The target is the spike base protein of the RCAP_Rcc01079 family, from unclassified Shimia.

Target sequence: MGKDRFLGITSTTGPISYGFAVSPSDGTDLEEVTRSLMVGTTGDVRVTLMDQAEGDSLTLPALQPGALYPFRVKRIWASGSSAGGIIGLV

Starting nanobody (the binder): EVQLVESGGGLVQAGESLRLSCAASGSLSSVDAVGWYRQPPGKQREGVAAILPFGIITYAESVKGRFAISKANAKNTVYLQMNSLRPEDTAVYYCKVVRRNDSYWGQGTQVTVSS

The two are predicted to dock like this:
Amino acid sequence: MGKDRFLGITSTTGPISYGFAVSPSDGTDLEEVTRSLMVGTTGDVRVTLMDQAEGDSLTLPALQPGALYPFRVKRIWASGSSAGGIIGLV
Amino acid sequence: EVQLVESGGGLVQAGESLRLSCAASGSLSSVDAVGWYRQPPGKQREGVAAILPFGIITYAESVKGRFAISKANAKNTVYLQMNSLRPEDTAVYYCKVVRRNDSYWGQGTQVTVSS
Repeated sequence: MGKDRFLGITSTTGPISYGFAVSPSDGTDLEEVTRSLMVGTTGDVRVTLMDQAEGDSLTLPALQPGALYPFRVKRIWASGSSAGGIIGLV
Repeated sequence: EVQLVESGGGLVQAGESLRLSCAASGSLSSVDAVGWYRQPPGKQREGVAAILPFGIITYAESVKGRFAISKANAKNTVYLQMNSLRPEDTAVYYCKVVRRNDSYWGQGTQVTVSS
């Protein structure tokens, strides 16, 4: 299950303070819920957003390196993801 | 299932503009994301532009400032305005629509830019 670093805090709008390399998985949530994502290579990323129902996902098409994508993500799926070098930011 | 039909491709000279259209068979107001991809001759298909959830728009660096993606929900149509075209933009252009984890693709439209 992904971890919300801001549990018990009233705001999620602070600066990014932590990052981790993502190993996409169809069966396991991220250890921490992100505030944003980056990719190392152009591609799609299939995600489950923090407030989506269990098992739901959506594909974020055509993500590009050098951009910061402000999504609160609890799972990054191996199936349906083609971008490489995915980084979760908290 | 959403069916997509691209149009607006053709042969143009470098520096000219084209507007691609992607007509959808279903409502675009209910989709999560839309995108344009292109496949240059002899290369893999690559993402060019997308409208992500919450209205976030992304562009490949090679087209930023020249291309503009938009979506007209009332017309069930996605557009790609392509300005200042270069020979390197020559490719088959594909429209993609995403609903949850389902992706739907058009058949592609050829864009050829001569020098």

Every structure and every effect described here is computed rather than measured, and no experiment has yet tested any of them. Residues are numbered sequentially along each chain as shown, not by an antibody scheme.

Call the best design so far the template; at first it is the starting nanobody. What happens when it takes p.Ala50Pro? Ala50 sits in the binder's CDR2, where its small side chain rests against Pro61 of the target.

Prediction: the substitution is strongly harmful, and the template stays as it is. The model no longer places the binder reliably, so there are no new contacts to read. Proline is bulkier than alanine and restricts the backbone, which may be what this spot cannot accept.

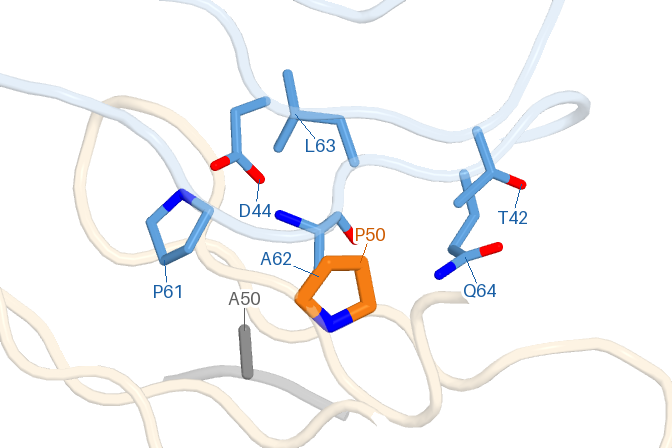
Close-up of p.Ala50Pro laid onto the earlier design's pose, with the old side chain in gray, the new one in orange and target residues Thr42, Asp44, Pro61, Ala62, Leu63 and Gln64 in blue. Here and below, any dashes link polar atoms that lie close in one sampled model; the discussion ignores those that don't recur across predictions.

What does the variant p.Ala50Ile + p.Lys96Ala + p.Arg100Gln do? In the template, Ala50 touches target Pro61, while two CDR3 residues carry charge: Lys96 forms a salt bridge with target Asp44, and Arg100 forms one with target Asp56.

Prediction: a large loss of affinity, so the template is kept. Again no dependable placement comes out. Removing two positive charges that face target acids probably contributes, but the three substitutions arrive together and their shares cannot be separated.

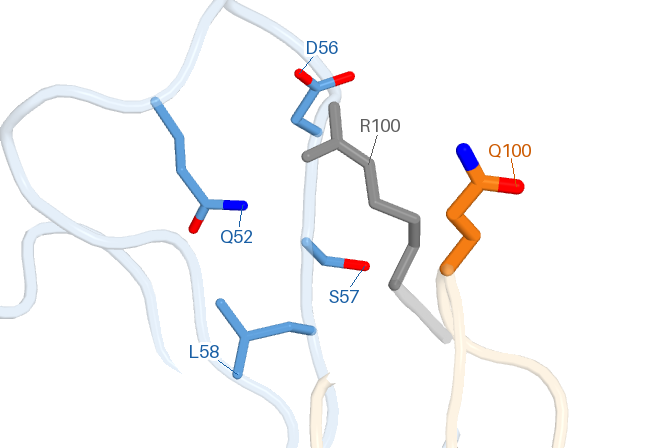
Close-up of p.Arg100Gln laid onto the earlier design's pose, with target residues Gln52, Asp56, Ser57 and Leu58.

Is p.Asp32His helpful, harmless or harmful? Asp32 lies in CDR1 and has only marginal contact with target Leu58.

Prediction: harmful, by a plain margin; the template does not change. His32 reaches Leu58 no better than Asp32 does. The differences lie elsewhere: binder Asn101 trades its hydrogen bond with target Ser57 for one with Asp56, and the backbone of binder Gly47 loses its hydrogen bond to target Gln64. That last loss may explain the drop, since the contacts at position 32 do not.

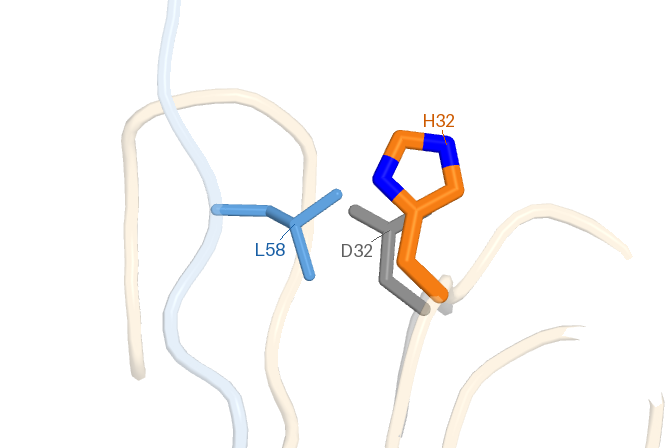
Close-up of p.Asp32His beside target residue Leu58.

How does the template respond to p.Ala33Phe + p.Val98His + p.Arg100His? Ala33, in CDR1, sits against target Pro61. Val98, in CDR3, covers target Thr59 and Pro61, and nearby Arg100 pairs with target Asp56.

Prediction: affinity falls heavily, and none of the three substitutions is carried forward. The model finds no trustworthy arrangement of the two proteins. A large ring at 33 and a more polar one at 98 both seem poor matches for a compact, greasy contact around Pro61, though the trial cannot say which change matters most.

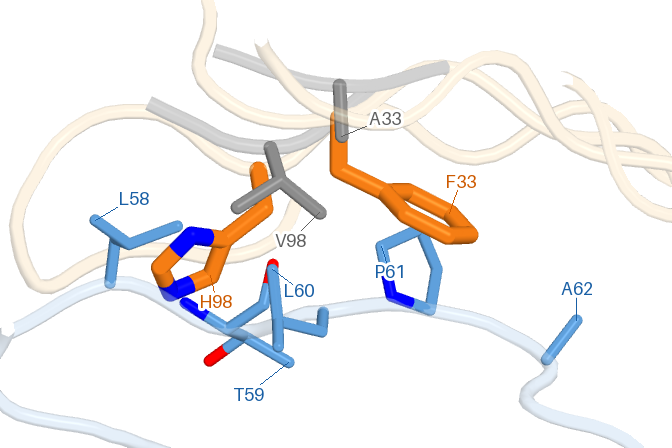
Close-up of p.Val98His and p.Ala33Phe laid onto the earlier design's pose, with target residues Leu58, Thr59, Leu60, Pro61 and Ala62.

What of p.Ala33Val + p.Ile56Glu + p.Asn101Ser? Ala33 contacts target Pro61; Ile56, in CDR2, lies against target Pro70 and Phe71; Asn101, in CDR3, hydrogen-bonds to target Ser57.

Prediction: strongly harmful, with the template retained. The binding pose becomes unreliable. A negative charge at 56, facing a proline and a phenylalanine, is a likely contributor, but it is not tested apart from its two companions.

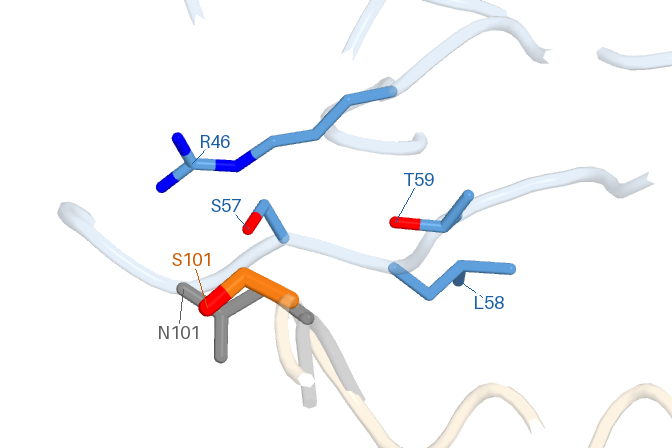
Close-up of p.Asn101Ser laid onto the earlier design's pose, with target residues Arg46, Ser57, Leu58 and Thr59.

What follows from p.Lys96Gly alone? Lys96 is the CDR3 residue that makes the salt bridge with target Asp44.

Prediction: a large loss; the template keeps its lysine. The model cannot settle on a confident placement. Here a single substitution is responsible, and glycine has no side chain with which to answer the charge of Asp44, which probably accounts for much of the damage.

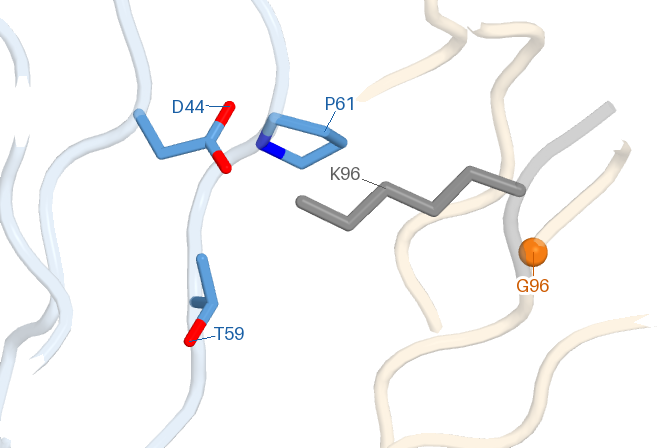
Close-up of p.Lys96Gly, with target residues Asp44, Thr59 and Pro61.

Does p.Val34Ala matter? Val34 is in CDR1 and comes only marginally close to target Pro61.

Prediction: a plain gain, and p.Val34Ala joins the template. Ala34 has the same marginal contact with Pro61 as Val34 had, so the contacts do not explain the improvement. The smaller side chain may simply ease packing within the binder, but nothing at the interface confirms it.

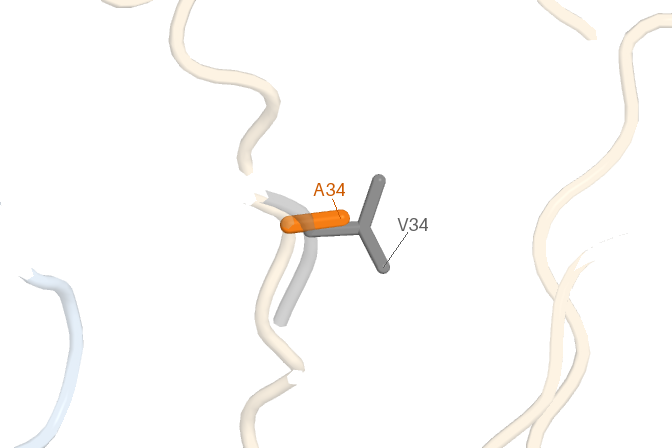
Close-up of p.Val34Ala, where no target residue is close enough to be drawn.

On this updated template, what does p.Lys96Leu do? Lys96 still forms its salt bridge with target Asp44.

Prediction: harmful, to a plain degree, so lysine stays. Leu96 instead rests against target Pro61. Meanwhile binder Asp32 loses its contact with Leu58, the Gly47 backbone loses its hydrogen bond to Gln64, and Asn101 loses the one to the backbone of Ser57. A greasy side chain can use the nearby proline, but it cannot replace a positive charge opposite Asp44, which is the likeliest reason for the loss.

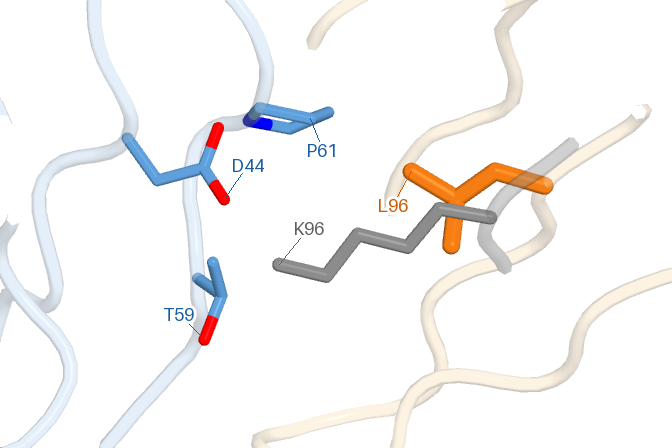
Close-up of p.Lys96Leu, with target residues Asp44, Thr59 and Pro61.

Can p.Ser103His make more of its neighborhood? Ser103, near the end of CDR3, has only slight contact with target Thr59.

Prediction: affinity falls sharply, and the template is unchanged. His103 does settle against Thr59, and binder Arg100 gains a salt bridge with target Asp56. Against that, binder Tyr37 no longer packs against Asp44, and Gly47 loses its backbone hydrogen bond to Gln64. The larger ring may cost more by disturbing these neighbors than it earns at Thr59.

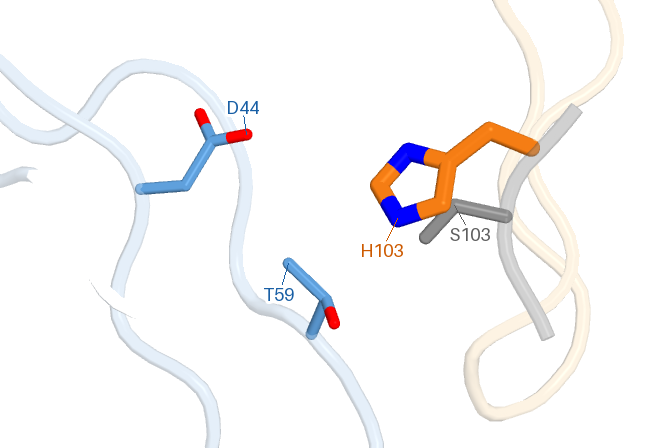
Close-up of p.Ser103His, with target residues Asp44 and Thr59.

What is the effect of p.Gly35Trp + p.Pro53Ser? Gly35, in CDR1, scarcely meets target Pro61. Pro53, in CDR2, lies against target Leu60 and Phe71.

Prediction: strongly harmful; neither substitution is kept. No credible pose emerges. Putting the largest side chain where there was none is a plausible cause, and serine also gives up proline's greasy surface, but the pair is never split.

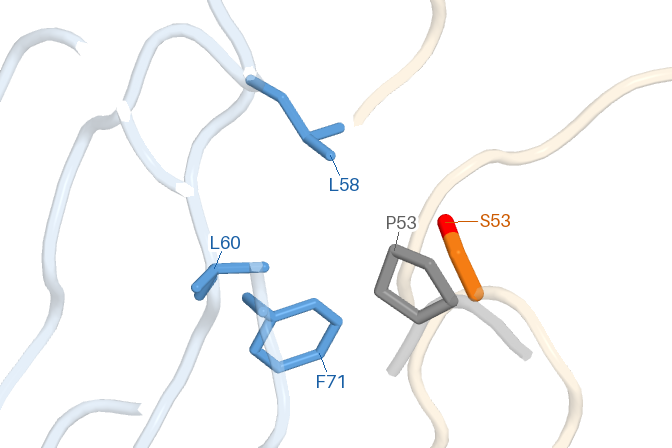
Close-up of p.Pro53Ser laid onto the earlier design's pose, with target residues Leu58, Leu60 and Phe71.

What if two greasy residues are exchanged for others, as p.Leu52Val + p.Val98Leu? Leu52, in CDR2, touches target Leu60, Pro61, Leu63, Tyr69 and Phe71. Val98, in CDR3, touches Thr59 and Pro61.

Prediction: a large loss, leaving the template as it was. The model gives no secure placement. Both new residues are still hydrophobic, so polarity is not the issue; side-chain size and shape probably are, at one position or both.

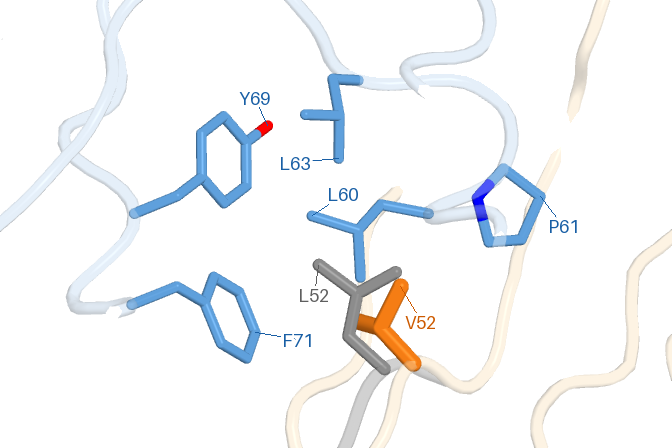
Close-up of p.Leu52Val, with target residues Leu60, Pro61, Leu63, Tyr69 and Phe71.

How does p.Asp32Leu + p.Gly55Asp + p.Ser103Asp fare? Asp32, in CDR1, now sits against target Leu58. Gly55, in CDR2, has no lasting contact with the target, and Ser103, in CDR3, only grazes Thr59.

Prediction: helpful, by a plain margin, and all three substitutions enter the template. Leu32 stays against Leu58, Asp55 still makes no lasting contact, and Asp103 hydrogen-bonds to Thr59. Binder Val98 also reaches Leu58, and Arg100 packs against Asp56 and forms a salt bridge with it. A greasy partner for Leu58 and a polar one for Thr59 both make chemical sense, but the gain belongs to the trio.

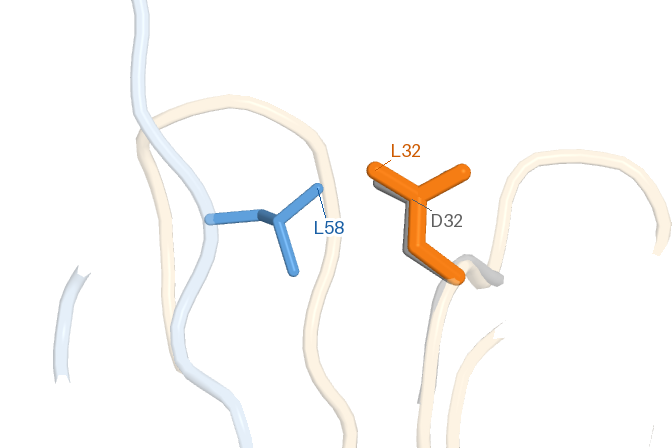
Close-up of p.Asp32Leu beside target residue Leu58.

What does p.Ile56Gly cost or earn? Ile56, in CDR2, covers target Pro70 and Phe71.

Prediction: a plain loss, so isoleucine remains. Gly56 has no steady contact with the target. With the side chain gone, the hydrophobic cover over Pro70 and Phe71 goes too, and that probably explains the result.

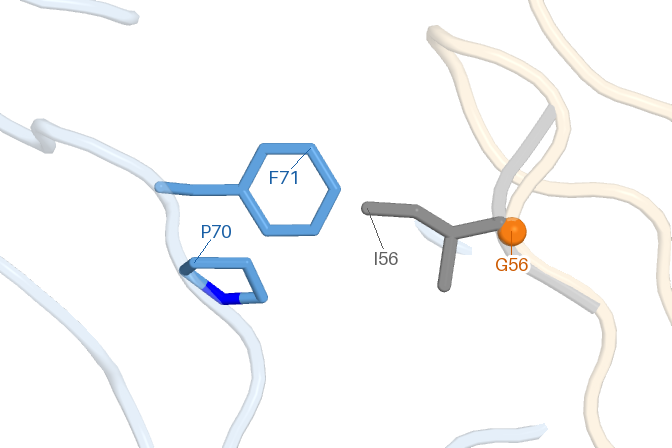
Close-up of p.Ile56Gly, with target residues Pro70 and Phe71.

Is p.Leu52Gly + p.Ile56Leu tolerated? Leu52 spans target Leu60, Pro61, Leu63, Tyr69 and Phe71, while Ile56 lies beside it against Pro70 and Phe71.

Prediction: no; it is strongly harmful, and the template stands. The predicted complex loses its definition. Stripping the side chain from the binder residue with the broadest greasy contact is the more likely culprit, though p.Ile56Leu is not cleared by this trial.

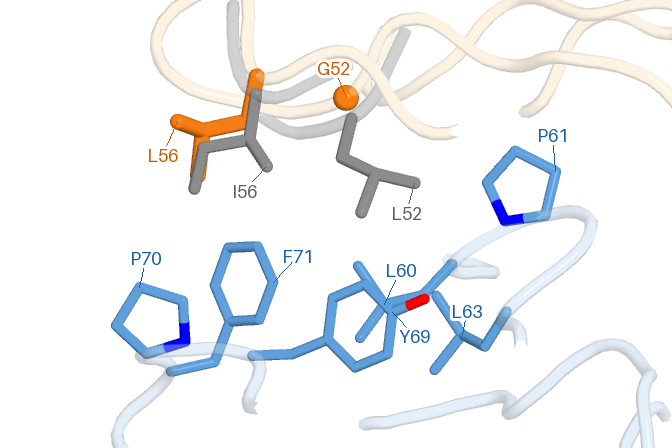
Close-up of p.Leu52Gly and p.Ile56Leu laid onto the earlier design's pose, with target residues Leu60, Pro61, Leu63, Tyr69, Pro70 and Phe71.

What comes of p.Phe54Arg + p.Arg100Leu? Phe54, in CDR2, touches target Phe71. Arg100, in CDR3, packs against target Asp56 and forms a salt bridge with it.

Prediction: a plain gain, and both substitutions join the template. Arg54 has no steady contact with the target, and Leu100 keeps its packing against Asp56 but not the salt bridge. On paper the interface has lost contacts, so they do not explain the improvement, and the pair leaves open which substitution brings it.

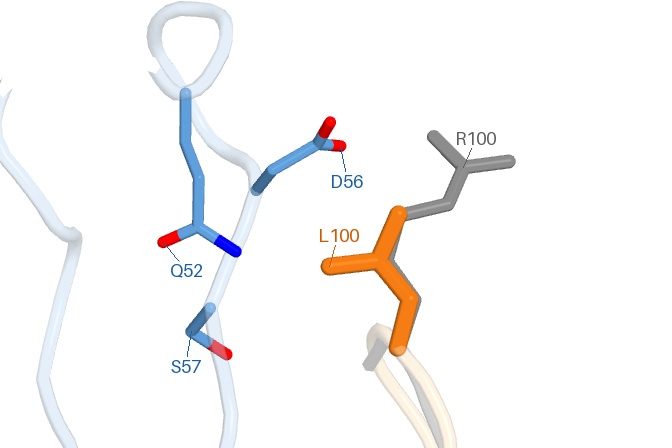
Close-up of p.Arg100Leu, with target residues Gln52, Asp56 and Ser57.

How does the template take p.Thr58Ser + p.Asn101Ala? Thr58, in CDR2, hydrogen-bonds to target Tyr69. Asn101, in CDR3, hydrogen-bonds to Asp56 and to the backbone of Ser57, and also shares a backbone-to-backbone hydrogen bond with Ser57.

Prediction: strongly harmful, and neither is adopted. Ser58 keeps the bond to Tyr69 and even packs against it. Ala101 retains only the backbone-to-backbone bond, and binder Val98 loses Leu58. Losing the polar side chain at 101 therefore looks the likelier cause, without being proven.

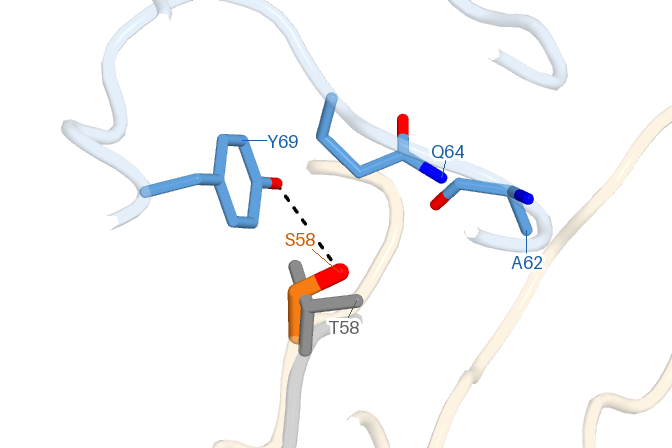
Close-up of p.Thr58Ser, with target residues Ala62, Gln64 and Tyr69.

Does a much larger side chain help in p.Pro53Trp? Pro53, in CDR2, rests against target Leu60 and Phe71.

Prediction: harmful, to a plain degree; proline stays. Trp53 actually touches more of the target: Leu49, Leu58, Leu60 and Phe71. But neighboring binder Leu52 loses Pro61, Leu63 and Tyr69. The bulk of tryptophan probably gains its contacts at Leu52's expense.

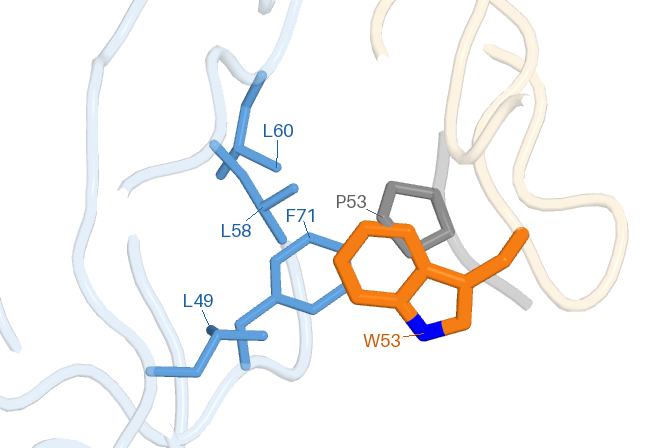
Close-up of p.Pro53Trp, with target residues Leu49, Leu58, Leu60 and Phe71.

And the variant p.Pro53Trp + p.Ile56Val + p.Asn101Lys? Pro53 contacts target Leu60 and Phe71, Ile56 contacts Pro70 and Phe71, and Asn101 holds its hydrogen bonds with Asp56 and Ser57.

Prediction: a large loss, with the template untouched. The model offers no firm pose. Tryptophan is already predicted to be harmful alone at 53, so its bulk probably contributes here; what valine and lysine add remains unknown.

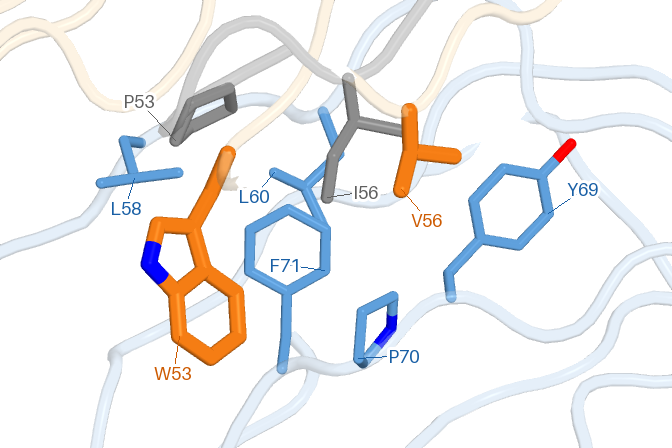
Close-up of p.Pro53Trp and p.Ile56Val, with target residues Leu58, Leu60, Tyr69, Pro70 and Phe71.

What does p.Gly35Ser + p.Val98Ser change? Gly35, in CDR1, has slight contact with target Pro61, and Val98, in CDR3, covers Leu58, Thr59 and Pro61.

Prediction: affinity falls, plainly, and the template is retained. Ser35 now sits against Pro61, and binder Leu100 reaches Gln52. Ser98, however, keeps only faint contact with Leu58 and Thr59; Tyr37 loses both its packing against Ala62 and its hydrogen bond to that residue's backbone; and Gly47 loses Gln64. A small polar side chain at 98 is a poor substitute for valine's greasy cover, a likely part of the loss.

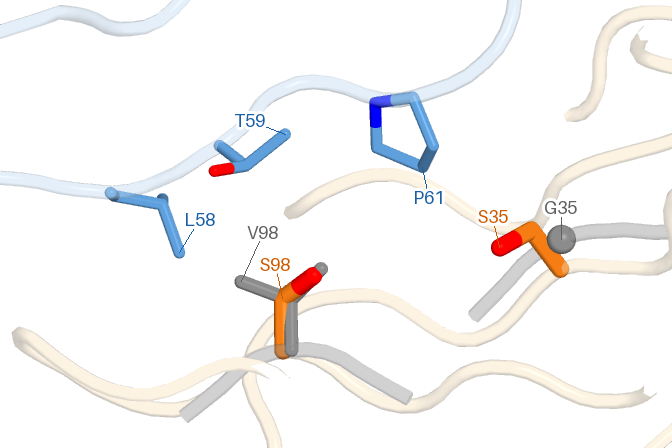
Close-up of p.Val98Ser and p.Gly35Ser, with target residues Leu58, Thr59 and Pro61.

The best design is therefore the template carrying p.Asp32Leu + p.Val34Ala + p.Phe54Arg + p.Gly55Asp + p.Arg100Leu + p.Ser103Asp, and its predicted affinity is far above that of the starting nanobody.

Final design: EVQLVESGGGLVQAGESLRLSCAASGSLSSVLAAGWYRQPPGKQREGVAAILPRDIITYAESVKGRFAISKANAKNTVYLQMNSLRPEDTAVYYCKVVRLNDDYWGQGTQVTVSS

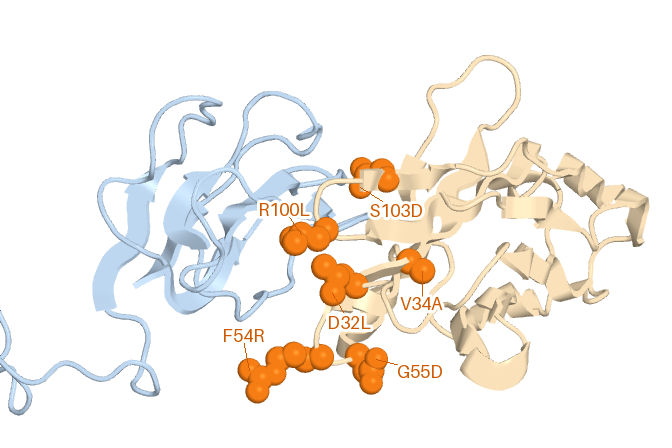
The whole final complex, with the target in pale blue, the binder in pale orange and the side chains that differ from the start as orange spheres.

What does this target want from a binder? The predictions favor a greasy center with polar contacts around it. Leu52, Pro53 and Ile56 in CDR2 cover target Leu60, Pro61, Leu63, Tyr69, Pro70 and Phe71, and Val98 in CDR3 covers Leu58, Thr59 and Pro61. These positions call for hydrophobic side chains of fitting size. Removing the one at 56 is predicted to be harmful by itself, and so is oversizing 53 with tryptophan; the evidence at 52 and 98 comes only from combined substitutions. Ala33 and Ala50 sit close to Pro61 and seem to need to stay small, firmly so for proline at 50, less certainly for the other replacements.

Position 96 wants a positive charge for target Asp44: glycine and leucine each fail there alone. Asn101 appears to want its polar side chain for Asp56 and Ser57, though every test of it had company. Thr58 supplies a hydrogen bond to Tyr69, which serine can also make. Leucine at 32 and aspartate at 103 suit Leu58 and Thr59 within a helpful trio, while histidine is predicted to be harmful at either position. Alanine at 34 helps for reasons the contacts do not show, and so does the pairing of arginine at 54 with leucine at 100, a reminder that a lost salt bridge is not always a lost cause.

Finally, the predictions favor watching the neighbors. The hydrogen bond from the Gly47 backbone to Gln64 disappears in several harmful variants, so a new contact is worth little if it unsettles those already in place.